# Edits to a nanobody designed against a PemK/MazF family toxin

The target was a type II toxin-antitoxin system PemK/MazF family toxin from Sphingomonadales.

Target sequence: MIDLRRGDVVFYGERGEFTGKLRPGVIVQRESTLADSPSITVCGITSFSMPTHAARVALSPSPENGLEEQSFAMIDKIASISRSRVRRVFGHLNPDEINAIDRALRSWLQL

Starting nanobody, numbered sequentially rather than by an antibody scheme: EVQLVESGGGVVQPGGSLRLSCVASRITYRLIQMAWYRQTPGNQRDWLATILLDGYTEYADSVKGRFTVSRDNAKNTVYLQMNSLRPEDTALYYCRDEMAEYWGQGTLVTVSS

This is the structural model for those sequences.
């Protein structure tokens, strides 16, 4: 069982039978639920830039977040995945990055 | 753009071993997720093994215990050690940069019965 925290940068598997490909994402679920939840809420991470896309949060590479190139959290690609699909914790966002994600989620979801 | 070149394929008897290499060139970034696949004529490419930058690995059930993926990050190289080879392992073997979705050209492995 992997210990998970909000703001963890993870690699997770595809839906269905595992085919070997892992995708990067950030955990955005309320931290107090992560120990017991059968589902984990993530936003995908991409290196593809779309300059006018309002639902992208820039994540610059750092030792702490584990990213190796300029990346973006896709706030519009929110997914609930089974806990077993989370395969590796690769890094963790710093507080400023988490705060930027929080602001983008509130705006996108009109909260 | 990235260029992936596989090598180390050849002809081997059943029960034998081979070590494949995949060298990446023309890259300005680290190879975060690399994988090995194989393909027989008329079939889709089958996933075999994945390795992440930090050394984490995953294997298909069909090769678990017989194949080992490893990497040398300083050389931008990924390896596939194949042991206890069987005739059904005969295939064209590819490495792939999963993040860039880029394939190598493949190296042929023949296990003759």
């Amino acid at each position: 069982m992997i210990d998970l925290r909000r703001g963890d940068v993870v690699f997770y598997g595809e839906r269905g039978e595992f085919t070997g490909k892992l995708r990067p994402g950030v955990i955005v679920q309320r931290e107090s639920t992560l120990a017991d939840s059968p589902s984990i809420t993530v936003c995908g991470i991409t290196s593809f830039s779309m300059p006018t896309h309002a639902a992208r949060v820039a994540l610059s590479p750092s030792p702490e977040n584990g990213l190796e190139e300029q990346s973006f959290a896709m706030i519009d690609k929110i997914a609930s995945i089974s806990r077993s699909r989370v395969r590796r914790v690769f890094g963790h966002l710093n507080p400023d990055e988490i705060n930027a994600i929080d602001r983008a989620l509130r705006s996108w979801l009109q909260l | 753009e990235v260029q992936l070149v596989e090598s180390g394929g050849g002809v081997v008897q059943p029960g034998g071993s081979l070590r494949l290499s995949c060298v990446a060139s023309r890259i300005t970034y680290r190879l975060i997720q690399m994988a090995w696949y194989r393909q027989t004529p008329g079939n889709q490419r089958d996933w075999l093994a994945t390795i992440l930058l930090d050394g984490y690995t995953e294997y298909a059930d069909s090769v678990k215990g017989r194949f080992t993926v490893s990497r040398d990050n300083a050389k931008n190289t990924v390896y596939l050690q194949m042991n206890s080879l069987r005739p059904e392992d005969t295939a064209l073997y590819y490495c792939r940069d999963e993040m860039a979705e880029y394939w190598g050209q493949g190296t042929l492995v023949t296990v003759s019965s």

All structures and binding effects described here were computed, not measured.

(1) The first edit, Y56H, replaced a CDR2 tyrosine that lay against target R87 and R88 and hydrogen-bonded to the R87 backbone. The predicted effect was strongly negative relative to the starting design. No reliable binding pose emerged, possibly because the smaller, more polar histidine could not cover the two arginines.

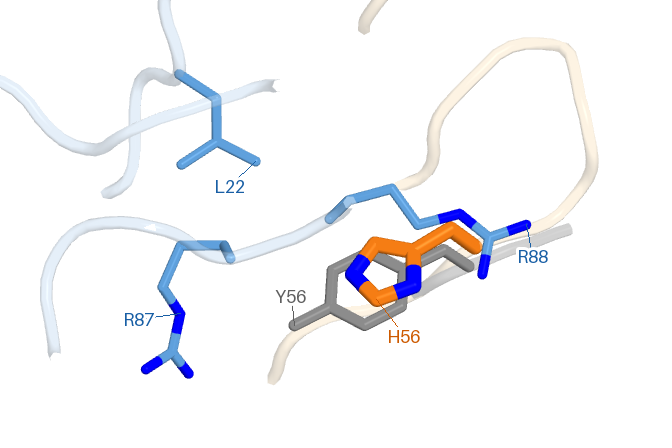
Y56H near target L22, R87 and R88, with the old side chain in gray, the new one in orange and target residues in blue. Each close-up shows one of several predicted models, with close polar atoms joined by dashes; a bond that most other predictions lack is treated as absent in the text.

(2) D54T changed a CDR2 aspartate that formed a salt bridge with target R88 and touched target F90. This candidate was far inferior by the score and could not be placed with confidence. Threonine carries no charge, so loss of the pairing with R88 was a likely cause.

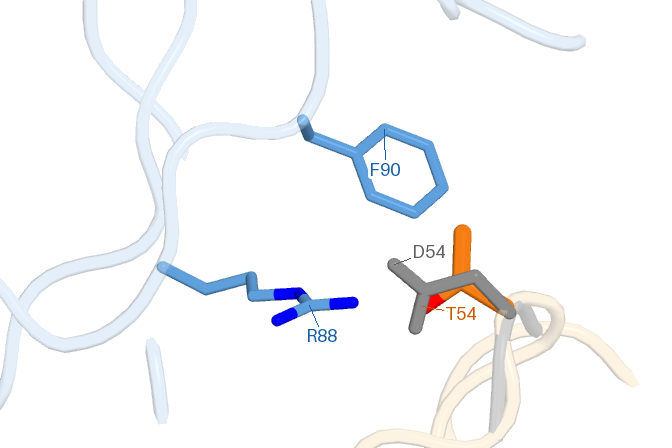
D54T laid onto the earlier design's pose, with target R88 and F90.

(3) R30K + L53F + Y56E + E101D involved all three CDRs. Binder R30 and E101 had formed salt bridges with target E68 and K21, respectively; L53 had touched target E68 and F90, and Y56 target R87 and R88. Together the edits had a large negative predicted effect. The pose was uncertain, and no single edit could be blamed, although removal of Y56 echoed candidate 1.

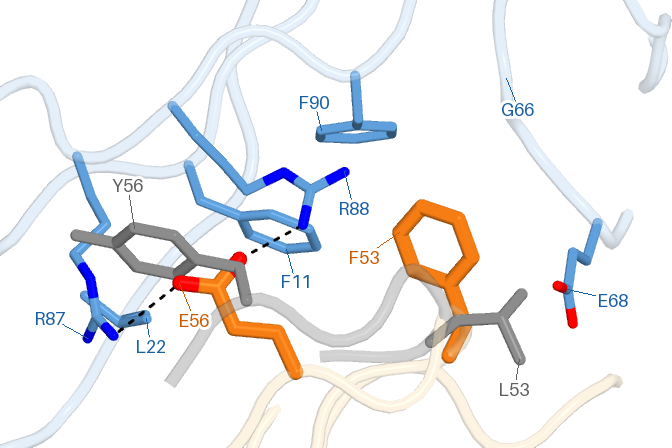
L53F and Y56E with target F11, L22, G66, E68, R87, R88 and F90.

(4) R30K alone altered the CDR1 arginine paired with target E68. The candidate was superior by the score and became the running best. Lysine kept the packing and salt bridge, while the backbone of binder E98 gained a hydrogen bond to target K21 and binder L53 lost contact with target F90. The benefit may have come from small adjustments elsewhere in the interface.

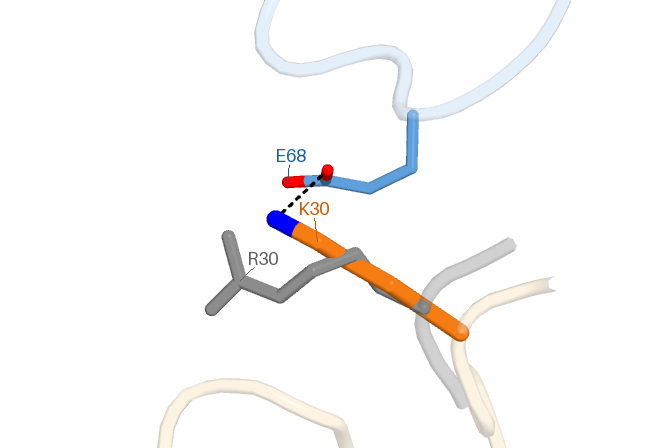
R30K beside target E68.

(5) E58K reversed the charge of a CDR2 glutamate that formed a salt bridge with target R87. By the score, the result was far inferior to the running best. No dependable pose was found, plausibly because lysine turned an attraction to R87 into a repulsion.

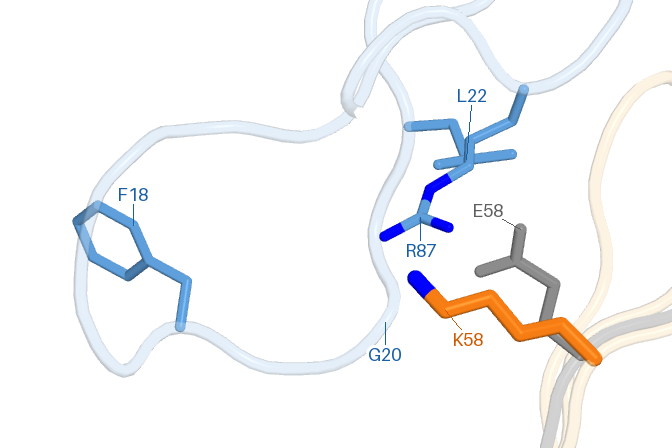
E58K with target F18, G20, L22 and R87.

(6) T50S removed a methyl group from a CDR2 threonine that hydrogen-bonded to the backbone of target G20. The predicted effect was negative, and threonine stayed. Serine made only marginal contact with G20, although binder Y56 now reached target L22. In this pose, the methyl may have helped orient the hydroxyl for its hydrogen bond.

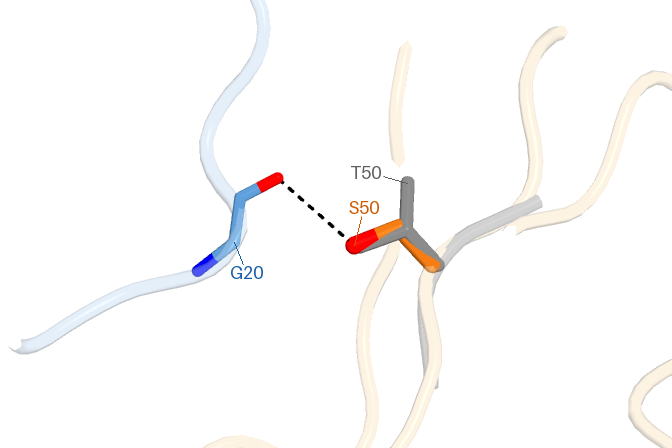
T50S beside target G20.

(7) I32L + Q33L + E98D + A100T combined CDR1 and CDR3 edits. Binder I32 had touched target F11 and E68, Q33 had hydrogen-bonded to the backbone of target L22, E98 had bonded through its own backbone to target K21, and A100 had lacked a steady partner. The combination proved superior by the score, and all four edits were carried forward.

The pose shifted. L32 contacted target F11, L67, E68 and F90, L33 met target F11, T100 met target S47, and D98 only grazed target K21. Binder Y29 reached target E69, while framework Y37 hydrogen-bonded to target K21 and framework W47 rested against it. The salt bridges of binder K30 and E101 were lost, as was the hydrogen bond from Y56. Broader hydrophobic packing may have outweighed these losses, but no edit could be credited individually.

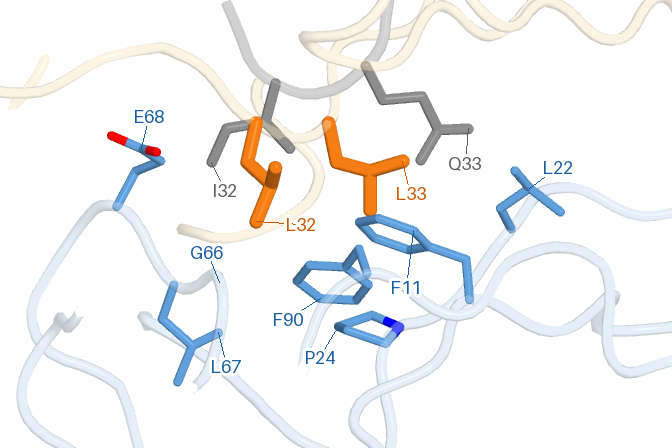
I32L and Q33L with target F11, L22, P24, G66, L67, E68 and F90.

(8) L52Y exchanged a CDR2 leucine resting on target F11 and L22. Its predicted effect was sharply negative, and the complex had no well-defined pose. Tyrosine's long, rigid ring and polar tip probably fitted poorly against this hydrophobic patch.

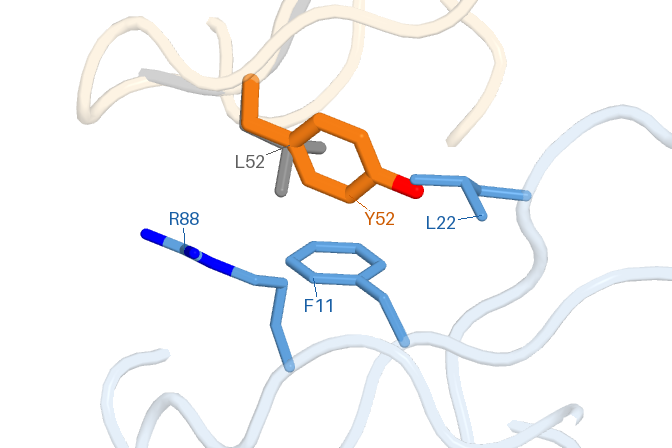
L52Y laid onto the earlier design's pose, with target F11, L22 and R88.

(9) Y56Q replaced the CDR2 tyrosine, which now lay against target L22 and R88. The candidate was far inferior by the score, with no reliable placement. Because the tyrosine's hydrogen bond was already absent from the running best, the result suggested that its broad aromatic surface mattered.

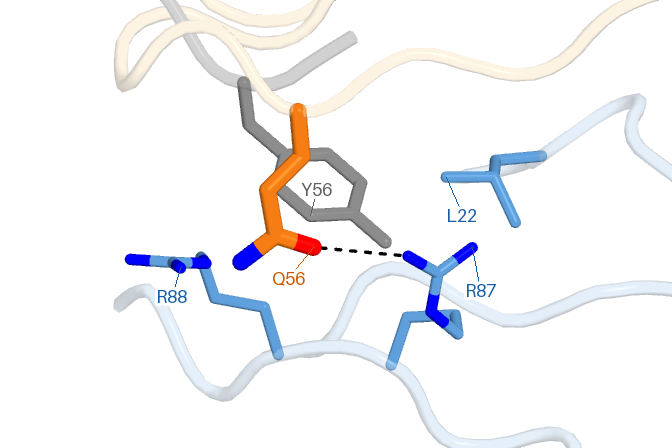
Y56Q with target L22, R87 and R88.

(10) L53I moved the branch point of a CDR2 side chain touching target E68. The predicted effect was about neutral, so leucine was retained. Isoleucine touched both E68 and target F90, and the backbone of binder M99 gained a hydrogen bond to target T46. The contacts did not explain why these additions brought no advantage.

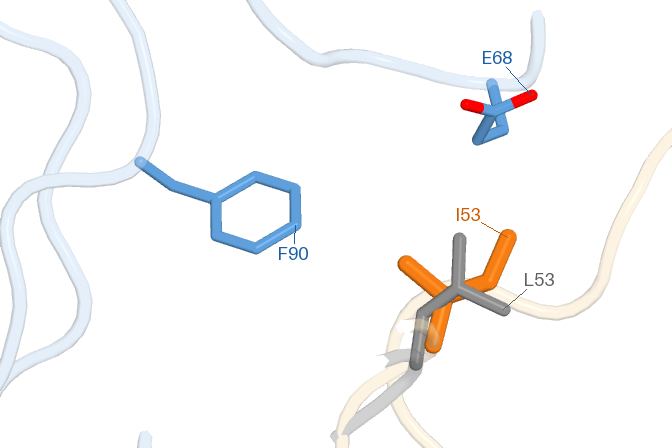
L53I with target E68 and F90.

(11) T50S was applied to the current running best, in which the threonine rested on target L22. The predicted effect was positive, and the edit was kept. Serine preserved that contact. Binder L52 reached target F90, Y56 reached target R87, and framework D61 hydrogen-bonded to target T19, which binder W47 no longer touched. Unlike in candidate 6, threonine had no bond to target G20 to lose, so the smaller residue may simply have let its neighbors settle closer.

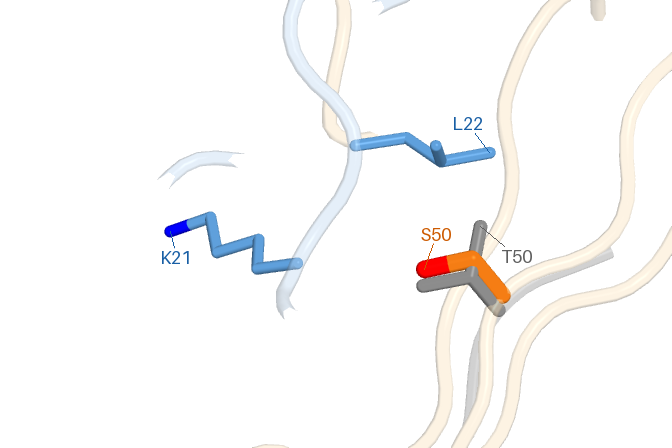
T50S with target K21 and L22.

(12) L33F enlarged a CDR1 leucine that by now contacted target F11 and L22. By the score it was inferior to the running best. Phenylalanine added target P24 to those contacts, but binder S50 lost target L22 and binder M99 lost target F11. The ring may have gained its extra reach by displacing neighbors.

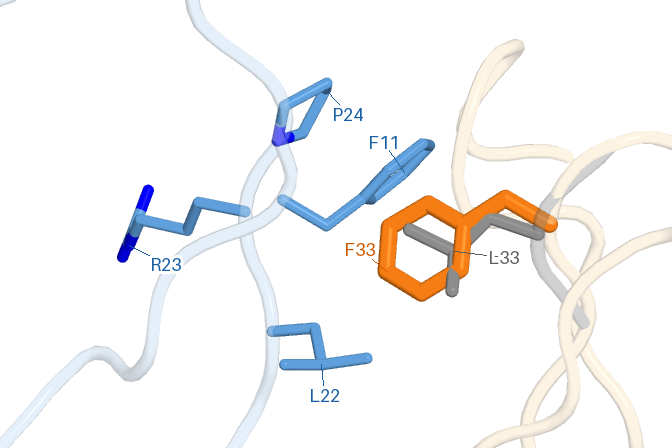
L33F with target F11, L22, R23 and P24.

(13) L33V shortened the same leucine at target F11 and L22. This had a negative predicted effect. Valine reached only F11; binder K30 also lost target E68, D61 its hydrogen bond to target T19, and M99 its backbone pairing with target F48. Taken with candidate 12, this suggested that leucine was about the size the site accommodated best.

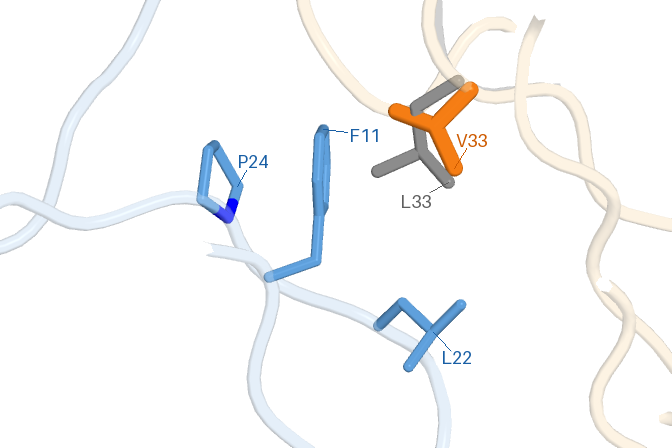
L33V with target F11, L22 and P24.

(14) D54F put an aromatic ring in place of the CDR2 aspartate that paired with target R88 and touched target F90. The candidate was far inferior by the score and yielded no trustworthy pose. As with threonine, the missing negative charge was a likely cause, here perhaps compounded by bulk.

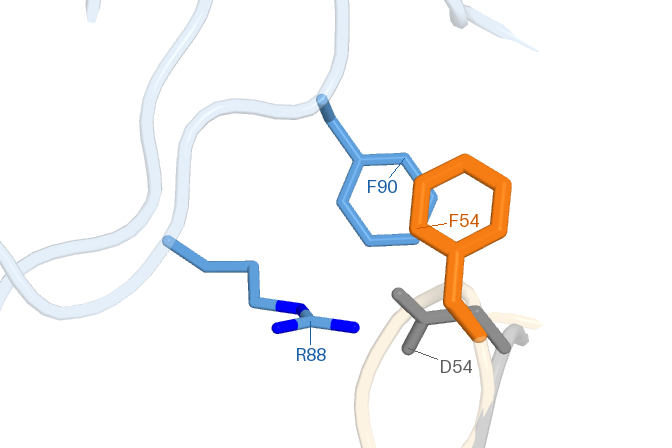
D54F laid onto the earlier design's pose, with target R88 and F90.

(15) Y29D + L32P + D54E + Y56F altered CDR1 and CDR2. Binder Y29 had touched target E69; L32, target F11, L67, E68 and F90; D54, target R88 and F90; and Y56, target L22, R87 and R88. The joint predicted effect was strongly negative.

D29 sat near the like charge of target E68, and P32 retained only target F11. E54 kept the salt bridge but not the F90 contact, while F56 kept the tyrosine's partners. Binder S50, L52 and L53 lost packing, although M99 gained target F90 and T100 gained target E69 and a backbone hydrogen bond to target S47. Repulsion and reduced packing in CDR1 were plausible causes, but neither was isolated.

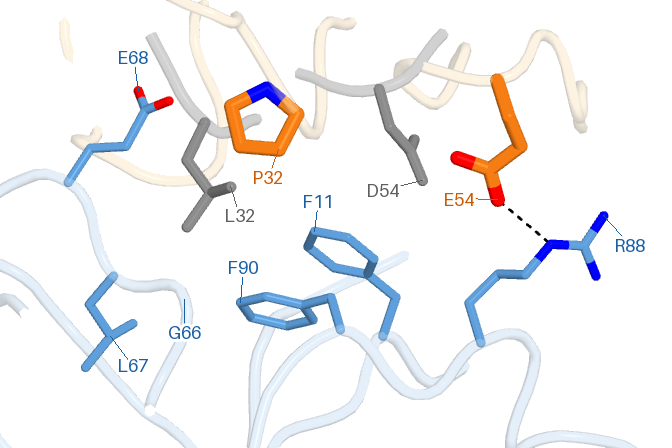
L32P and D54E with target F11, G66, L67, E68, R88 and F90.

(16) In K30R + L33W + Y56D + D98M, the outgoing K30 had touched target E68, L33 target F11 and L22, and Y56 target L22, R87 and R88, while D98 had scarcely reached target K21. The result was far inferior by the score, and its pose was unresolved. Extra bulk at position 33 and loss of the ring at 56 both resembled earlier unfavorable edits, though their contributions could not be separated.

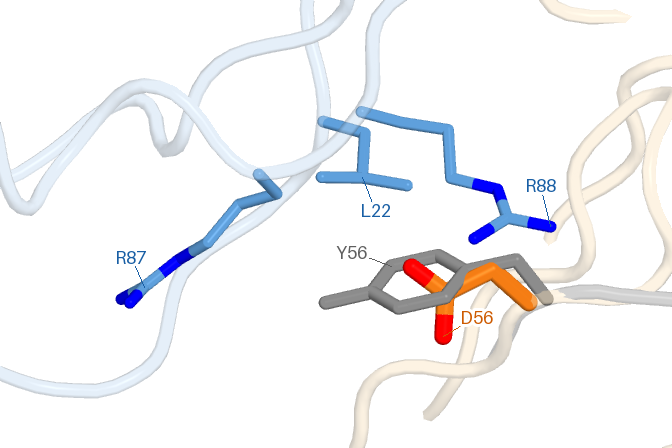
Y56D laid onto the earlier design's pose, with target L22, R87 and R88.

(17) Y59F removed the hydroxyl from a CDR2 tyrosine whose backbone hydrogen-bonded to target T19. The candidate was roughly level by the score and was not adopted. Phenylalanine only brushed T19, suggesting that neither the hydroxyl nor that backbone bond contributed much.

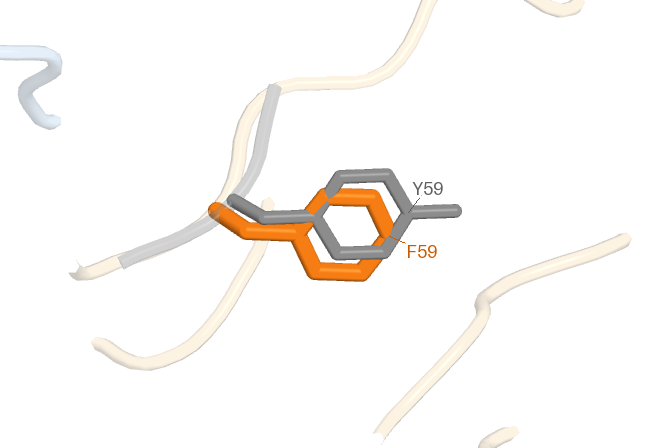
Y59F, with no target residue close enough to be drawn.

(18) S50K placed a long, charged side chain where the CDR2 serine touched target L22. A large negative predicted effect followed, with no convincing pose. Lysine probably crowded the site and may have been repelled by nearby target K21.

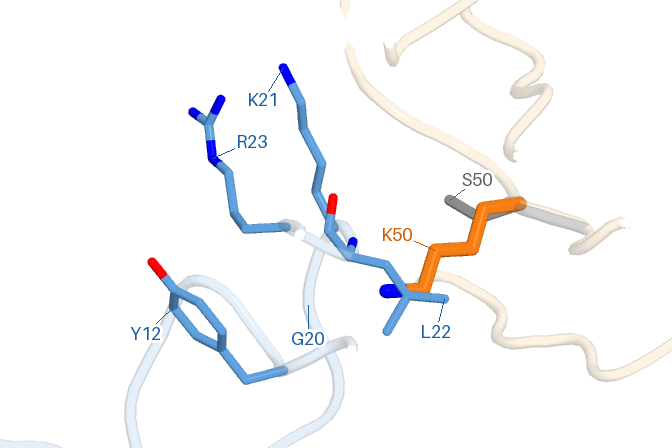
S50K laid onto the earlier design's pose, with target Y12, G20, K21, L22 and R23.

The best design overall was candidate 11, carrying R30K + I32L + Q33L + T50S + E98D + A100T. It was far superior to the starting design by the score, and its interface was predicted with confidence.

Final sequence: EVQLVESGGGVVQPGGSLRLSCVASRITYKLLLMAWYRQTPGNQRDWLASILLDGYTEYADSVKGRFTVSRDNAKNTVYLQMNSLRPEDTALYYCRDDMTEYWGQGTLVTVSS

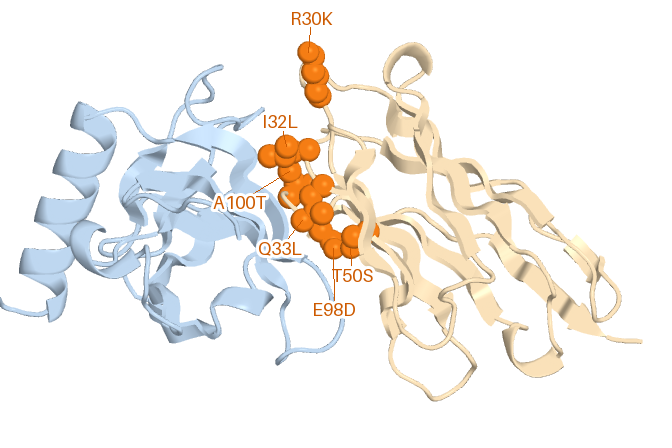
The final complex, with the target in pale blue, the binder in pale orange and side chains that differ from the start as orange spheres.

The predictions favored medium-sized hydrophobic side chains over target F11, L22 and F90, supplied by binder leucines 32, 33 and 52. Beside this patch, they favored acidic residues at binder positions 54 and 58, paired with target R88 and R87, and a tyrosine at 56 lying across both arginines. Lysine was preferred to arginine at binder position 30, near target E68. Position 50 suited a small hydroxyl residue: threonine in the initial pose, serine after the shift. In the final model, binder M99 added packing on target F11 and P24 and backbone bonds with target S47 and F48, while framework Y37, W47 and D61 engaged the target's T19–K21 loop.

The predictions argued against removing the negative charge at binder position 54, reversing it at 58, replacing Y56 with a smaller polar residue, adding bulk at 50 or 52, and making L33 either larger or smaller.